A nanobody against the helix and strand of a plant cysteine proteinase inhibitor

A surface that mixes charged and nonpolar side chains is awkward to recognize, because a partner must cover the nonpolar groups without leaving neighbouring charges stripped of water and unpaired. A cysteine proteinase inhibitor from Chenopodioideae posed this problem along a glutamate-rich helix and the strands beside it. The binder was a nanobody, numbered here sequentially along its chain, as is the target. All structures and effects on binding described here were computed, and none was measured in a laboratory.

Target sequence: MRRRSICSAQPTKNLGGLQPVEPTNPKIQEIAAWAVEEHNKEQGTCLEYEKVLKAEQQVVAGMMYYIELEAANGCLMNKYFAKVFDQSWTQTRKLEEFKCMRQDNERIAIAN

Starting nanobody: QVQLQESGGGLVQAGGSLRLSCAASRSLSEFLAMNWYRQPPGMQRELVATILSNGKPFYADSVKGRFTISRDRARNTVYLQMNSLKPEDTGVYYCNARRRTGGSGYGPEYWGQGTQVTVSS

The predicted pose of the binder on its target:
């Protein structure tokens, strides 16, 4: 998997074609909020989207978004990773991955 | 169906203010987010501001600090207060929203007809 990518120079920014996006970017915010809602629908959960911590995007046949976000699970704020495919011209969007980060079973198990 | 109707555009001098309105024919609760886009003359349409269903607003860098998006859920209306307007803010402003679906997947997207904003120097 090691991409020797087009980074013939020292452009680690181009490794794999990932480009950072500001967390406050309005498109990223909409994608993140959607990802939380989609996850809730798929898993029967009630997470409440809070904010983006970090985001990257990658041009594919459309756009792939890689988002670290926070969402509330009841009174607990947890960190999540979401991978979202978005293809606007076919009105297609798919939640490729959604998982709890460092606050997996440890944080949840500690809640009394 | 969903209809989005913009109003409030017009001609204004640089440094002036305008408030755009977008009336939705459905409850705002049916949308994940409500957006304002603009299309400057001869350019591509660009996202200007978003208000999420939880009420949080987000802005493009070019308008941050000058524009404010807000909503009135009782009137199913979203606003864009534009202050300190500059000639580069000239363009057609569009209201946009994506309707939630009951199941998994991507809901339909709706656009208003647009309202012209012209900022003279």
């Amino acid at each position: 998997m090691r991409r020797r990518s087009i980074c013939s120079a020292q452009p680690t920014k181009n490794l794999g074609g990932l480009q950072p996006v500001e967390p406050t970017n309005p498109k990223i915010q909409e994608i993140a909020a959607w990802a939380v809602e989609e996850h809730n629908k798929e898993q029967g959960t009630c997470l409440e989207y809070e904010k983006v911590l970090k985001a990257e995007q990658q041009v594919v046949a459309g756009m792939m978004y890689y988002i670290e976000l926070e969402a509330a699970n009841g009174c607990l704020m947890n960190k999540y990773f979401a991978k979202v495919f978005d293809q606007s011209w076919t009105q297609t969007r798919k939640l490729e991955e959604f998982k709890c980060m460092r606050q997996d079973n440890e944080r949840i198990a500690i809640a009394n | 169906q969903v209809q989005l109707q913009e109003s409030g555009g017009g001609l204004v001098q640089a440094g002036g203010s305008l408030r755009l309105s977008c009336a939705a024919s459905r409850s705002l609760s049916e949308f994940l987010a409500m957006n304002w886009y603009r299309q400057p003359p001869g350019m591509q349409r660009e996202l200007v501001a978003t208000i999420l269903s939880n009420g949080k607003p987000f802005y493009a860098d070019s308008v941050k600090g000058r524009f404010t998006i807000s909503r009135d859920r009782a009137r199913n209306t979203v606003y864009l207060q534009m202050n300190s307007l500059k000639p580069e803010d000239t363009g057609v402003y569009y209201c946009n929203a994506r309707r939630r679906t009951g199941g998994s997947g991507y809901g339909p997207e709706y656009w208003g007809q647009g309202t012209q904003v012209t900022v003279s120097s």

In the starting model, the nanobody's CDR1 lay on the target helix running from P26 to K41. Framework residue L47 and CDR2 residue T50 covered the target's P26, while L52 met Q29, A33 and Y49. CDR3 spanned the far end of the helix and the strand from Q91 to R93, with its R100 forming a salt bridge to the target's E37. Each variant was made from the incumbent, the best design up to that point, and compared with it. All mutations were in the nanobody.

With L32K, in CDR1, the modelled interface deteriorated sharply. The leucine had rested against the target's E30, A33, W34 and E37, and the lysine variant could not be placed with confidence. Nearby glutamates might seem to invite a positive charge, but this position probably needed a nonpolar group to cover the alanine and tryptophan.

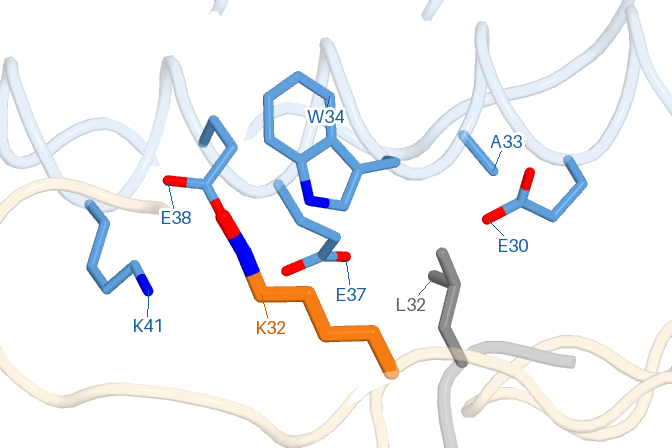
L32K among target residues E30, A33, W34 and E37, with the old side chain gray, the new one orange and the target's residues blue. In every panel, a dashed line is a polar contact in that particular model; only those that persist from model to model count as bonds in the text.

The CDR3 mutation Y106D made the modelled interface deteriorate. Tyrosine had lain along the target's Q91, T92 and R93, whereas aspartate touched only R93 and formed no salt bridge. A small carboxylate was apparently a poor replacement for a broad ring.

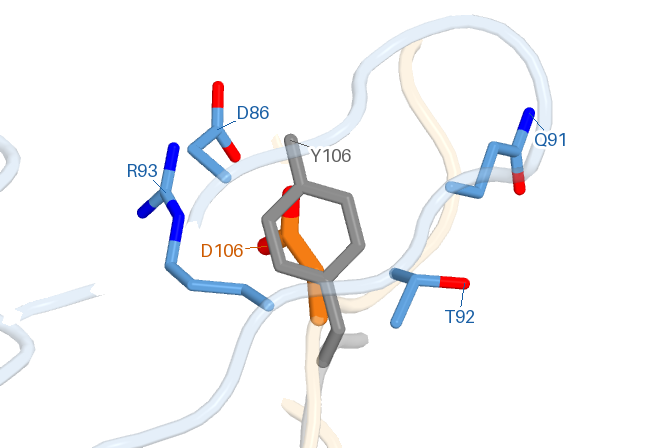
Y106D beside target residues D86, Q91, T92 and R93.

T101S, also in CDR3, left the modelled interface essentially unchanged. Serine kept the backbone hydrogen bond to the target's K41 but lost the one made by the threonine side chain, which seemed to matter little. The incumbent retained threonine.

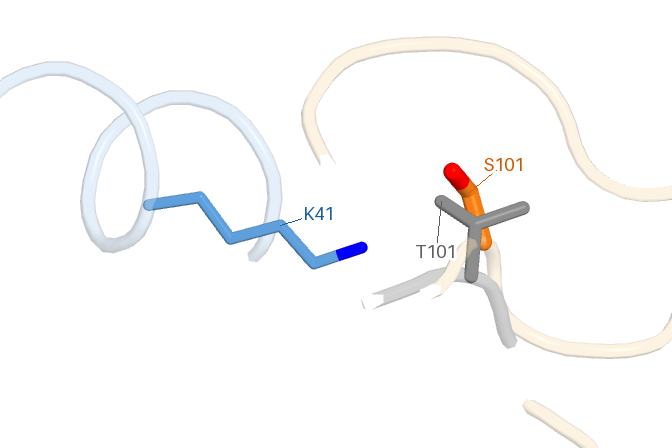
T101S next to the target's K41.

When G105F was introduced into CDR3, the modelled interface deteriorated severely. The glycine backbone had hydrogen-bonded to the target's W34 and E38, and the variant yielded no reliable arrangement of the two proteins. Such a close approach by the main chain probably left no room for a side chain.

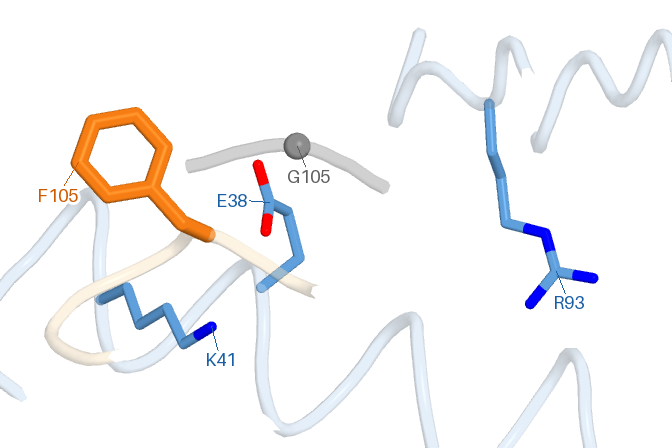
G105F, superimposed on the incumbent's pose, near target residues E38, K41 and R93.

Combining A33T in CDR1 with G105A caused a large deterioration in the modelled interface. The nanobody's A33 had only grazed the target's E30, while G105 supplied the backbone bonds just described. No dependable pose emerged. The result fitted a need for glycine at 105, although the threonine may also have contributed.

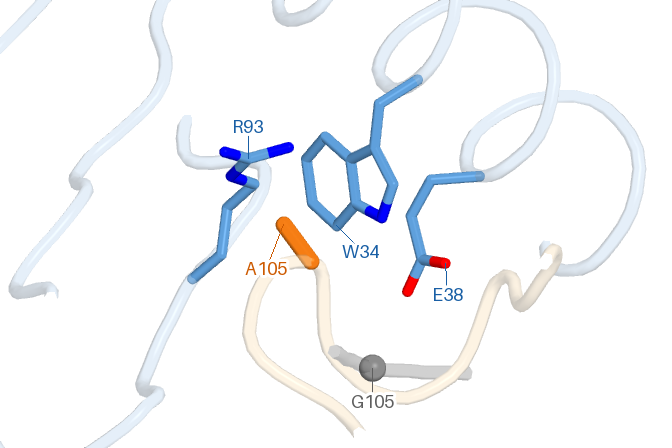
G105A, superimposed on the incumbent's pose, near target residues W34, E38 and R93.

K56F in CDR2 was paired with Y106D, and the modelled interface deteriorated greatly. The lysine had formed a salt bridge with the target's E50 and a hydrogen bond to its backbone, neither of which a phenyl ring can make. Y106D had already been unfavorable alone, and without a trustworthy pose the share due to K56F remained unclear.

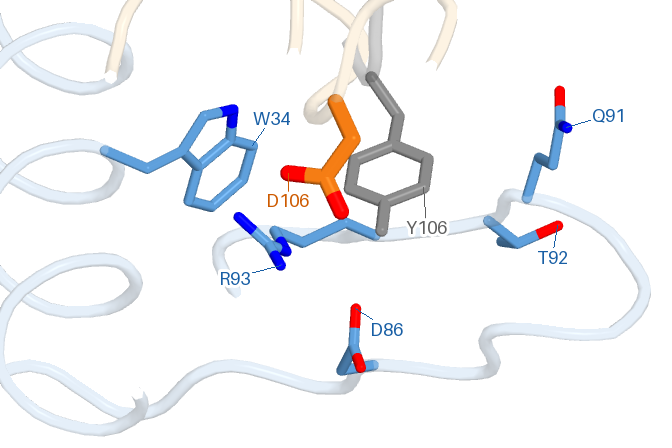
Y106D, superimposed on the incumbent's pose, near target residues W34, D86, Q91, T92 and R93.

With P57A in CDR2 and G107A in CDR3, the modelled interface improved. Neither original residue had a persistent contact with the target, and A57 still had none. A107, however, formed a main-chain hydrogen bond with the backbone of the target's Q91, and the nanobody's R98 came to lie against R93. Alanine is less flexible than glycine and may have steadied the loop along the strand, but the mutations were not tested separately. Both passed into the new incumbent.

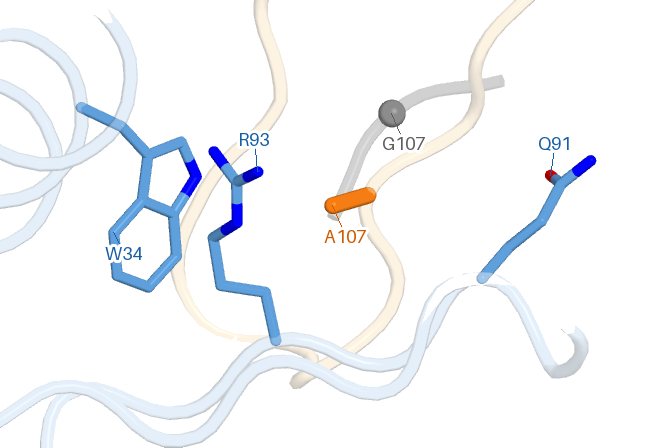
G107A beside target residues W34, Q91 and R93.

The modelled interface deteriorated when F58H in CDR2 was combined with T101I. Phenylalanine had covered the target's T24, P26 and Q29. Histidine gained a hydrogen bond to Q29 but no longer reached T24. Isoleucine merely brushed K41, losing the backbone hydrogen bond that threonine had made there. Either loss could have been responsible.

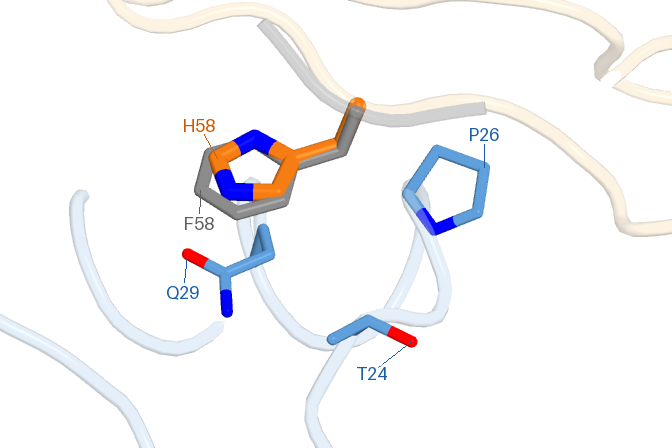
F58H against target residues T24, P26 and Q29.

T101S was then made in the incumbent carrying A57 and A107, and the modelled interface improved. In place of threonine's backbone bond to the target's K41, serine settled against E37 and E38 and hydrogen-bonded to E38, although the nanobody's R98 lost its packing on R93. A small, unbranched hydroxyl side chain plausibly suited these carboxylates. Since the same mutation had earlier been neutral, its value appeared to depend on the surrounding residues. S101 was carried forward.

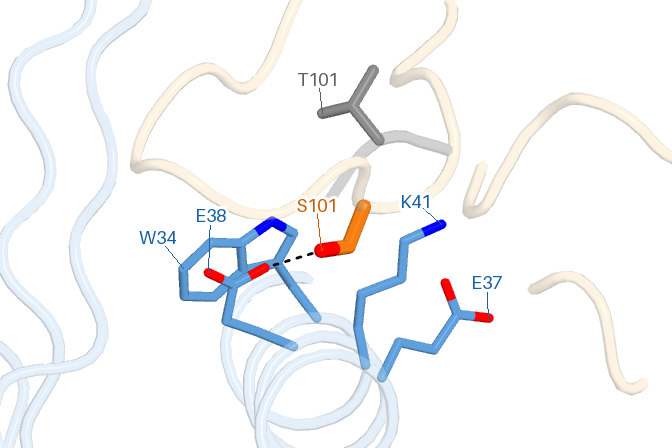
T101S among target residues W34, E37, E38 and K41.

N54Y in CDR2, together with A107I, made the modelled interface deteriorate steeply. Tyrosine pressed against the target's Y49, which asparagine had scarcely reached, and isoleucine preserved alanine's backbone bond to Q91 and its contact with R93. Elsewhere some contacts were gained, but the nanobody's L32 lost the target's A33, L52 lost Q29 and F58 lost T24. The added bulk may have shifted the binder on the helix, though neither mutation could be singled out.

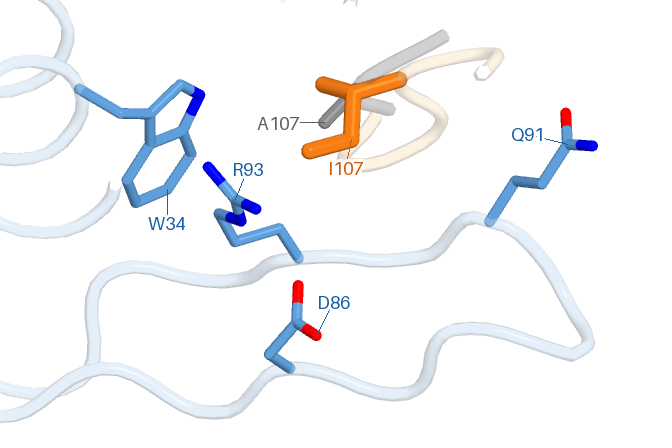
A107I beside target residues W34, D86, Q91 and R93.

N54T made no appreciable difference to the modelled interface. The faint contact with the target's Y49 disappeared, the nanobody's L52 lost Q29, and S101 gained a backbone hydrogen bond to E37. Asparagine appeared to contribute little here, but remained in the incumbent.

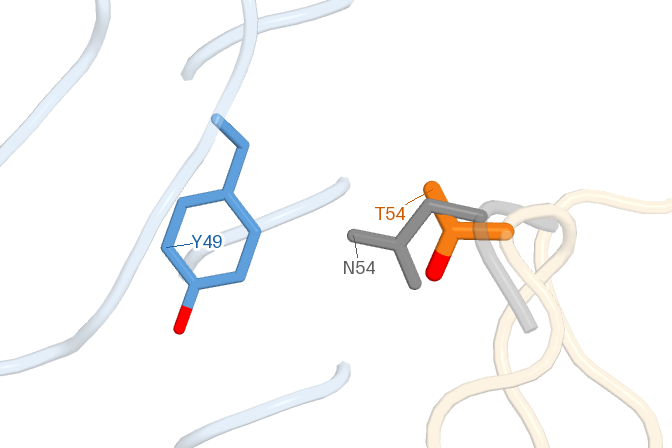
N54T near the target's Y49.

After K56N, the modelled interface held steady. Asparagine made no lasting target contact, so both the salt bridge and the hydrogen bond to the target's E50 were gone. Charge pairs at the rim of an interface compete with water and often yield little, which may explain the tolerance. The incumbent kept its lysine.

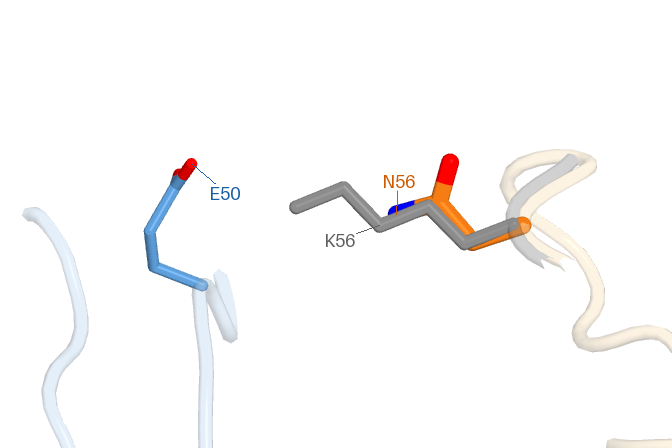
K56N near the target's E50.

The CDR3 mutation G102D improved the modelled interface. Glycine had only skimmed the target's K41, and aspartate touched E38 and K41 just as lightly, without a salt bridge. These contacts did not explain the gain. The neighbouring S101 did acquire a backbone hydrogen bond to E37, but that had also appeared with the neutral N54T. This variant became the incumbent.

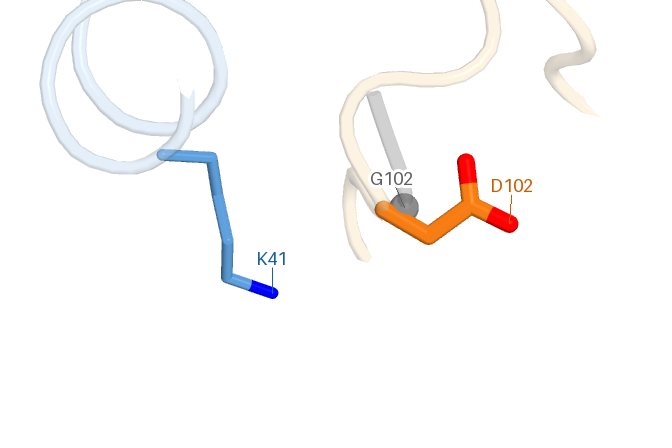
G102D near the target's K41.

One position further along, G103N produced a major deterioration in the modelled interface. The glycine backbone had hydrogen-bonded to the target's E38, whereas asparagine only grazed K41. The nanobody's S101 also lost its hold on E37, and R98 its packing on E30. The loop probably relied on a close fit or a backbone conformation that glycine made accessible.

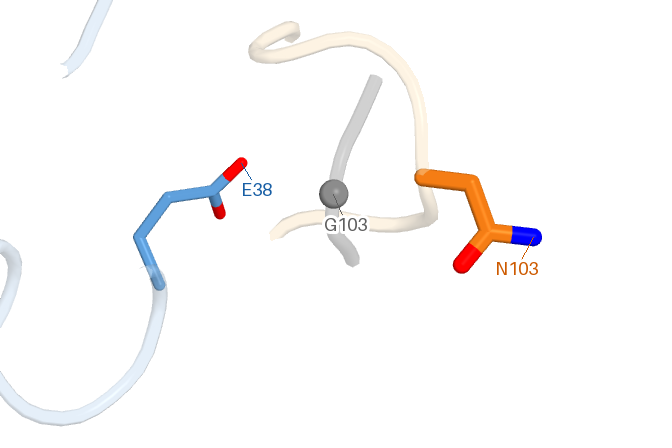
G103N beside the target's E38.

When L32I accompanied G103N, the modelled interface deteriorated heavily. Isoleucine, which branches nearer the backbone than leucine, kept the target's W34 and E37 but lost E30 and A33. N103 had no stable contact, and S101 lost W34 and its backbone bond to E37. Because G103N alone had been so damaging, the cost of L32I could not be established.

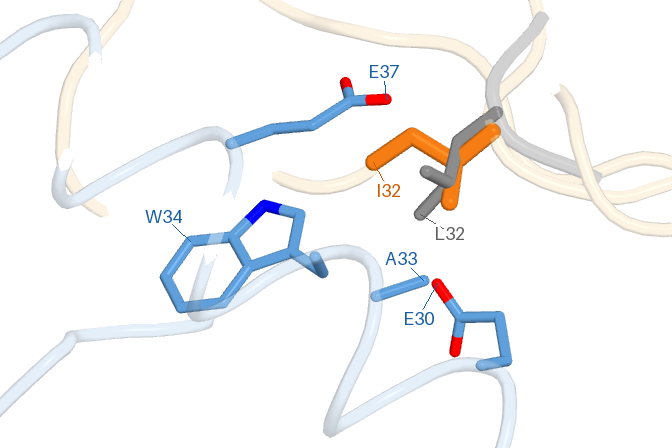
L32I against target residues E30, A33, W34 and E37.

Y106H left the modelled interface about where it had been. In this incumbent the tyrosine packed only on the target's Q91. Histidine preserved that contact and added a hydrogen bond to the Q91 backbone, while the nanobody's framework residue K64 lost one to T24. Taken with the earlier aspartate, this suggested that a ring mattered more than its exact identity. Tyrosine was retained.

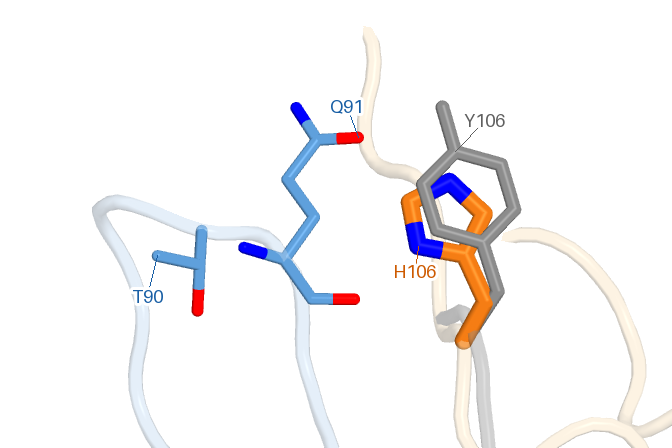
Y106H beside target residues T90 and Q91.

With G103R, the modelled interface deteriorated drastically. Arginine might have paired with the target's E38, yet it found no consistent contact, and glycine's backbone bond to that residue vanished. As with asparagine, S101 lost its backbone bond to E37 and R98 its packing on E30. Similar losses from such different side chains pointed to a need for glycine itself.

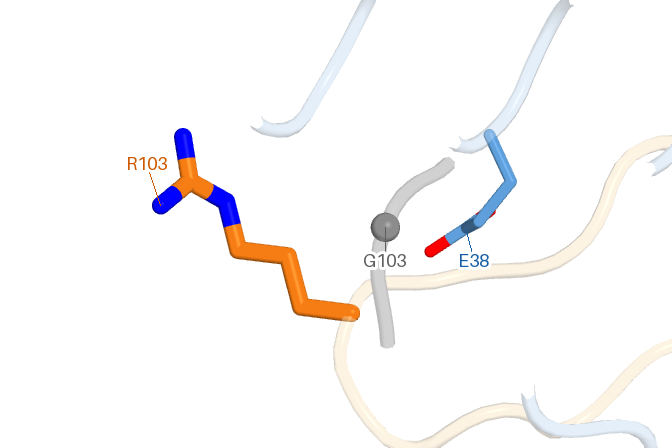
G103R beside the target's E38.

The best design overall carried P57A, T101S, G102D and G107A. Its interface was predicted with confidence and was greatly improved over that of the starting nanobody.

Final nanobody: QVQLQESGGGLVQAGGSLRLSCAASRSLSEFLAMNWYRQPPGMQRELVATILSNGKAFYADSVKGRFTISRDRARNTVYLQMNSLKPEDTGVYYCNARRRSDGSGYAPEYWGQGTQVTVSS

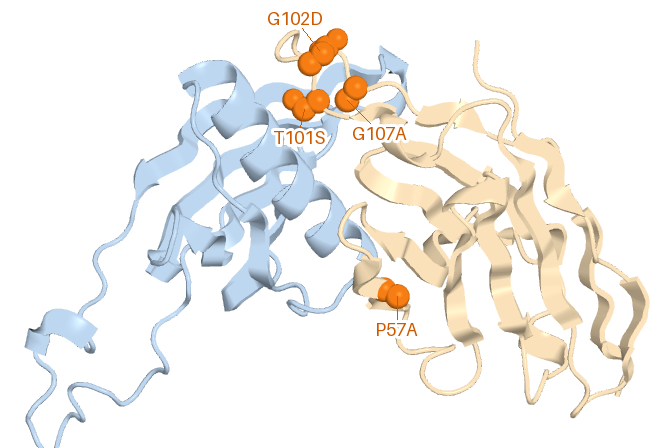
The final complex, with the target pale blue, the nanobody pale orange and the side chains that differ from the start shown as orange spheres.

Against this target, the predictions favored nonpolar cover for the helix, with the binder's L32 over A33 and W34, and L47, L52 and F58 around P26 and Q29, although of these only position 32 was varied alone. Binder arginines at 98 and 100 paired with the target's E30 and E37 but were never mutated. In CDR3 the models favored small residues and close backbone contact: serine at 101 against E37 and E38, aspartate at 102, and glycine at 103 and 105. Along the Q91 to R93 strand they preferred a ring at 106 and, in company with A57, alanine at 107. Positions 54 and 56 tolerated small polar replacements. The predictions argued against lysine at 32, aspartate at 106 and the side chains tried at 103 and 105, even where a nearby opposite charge made the substitution look attractive.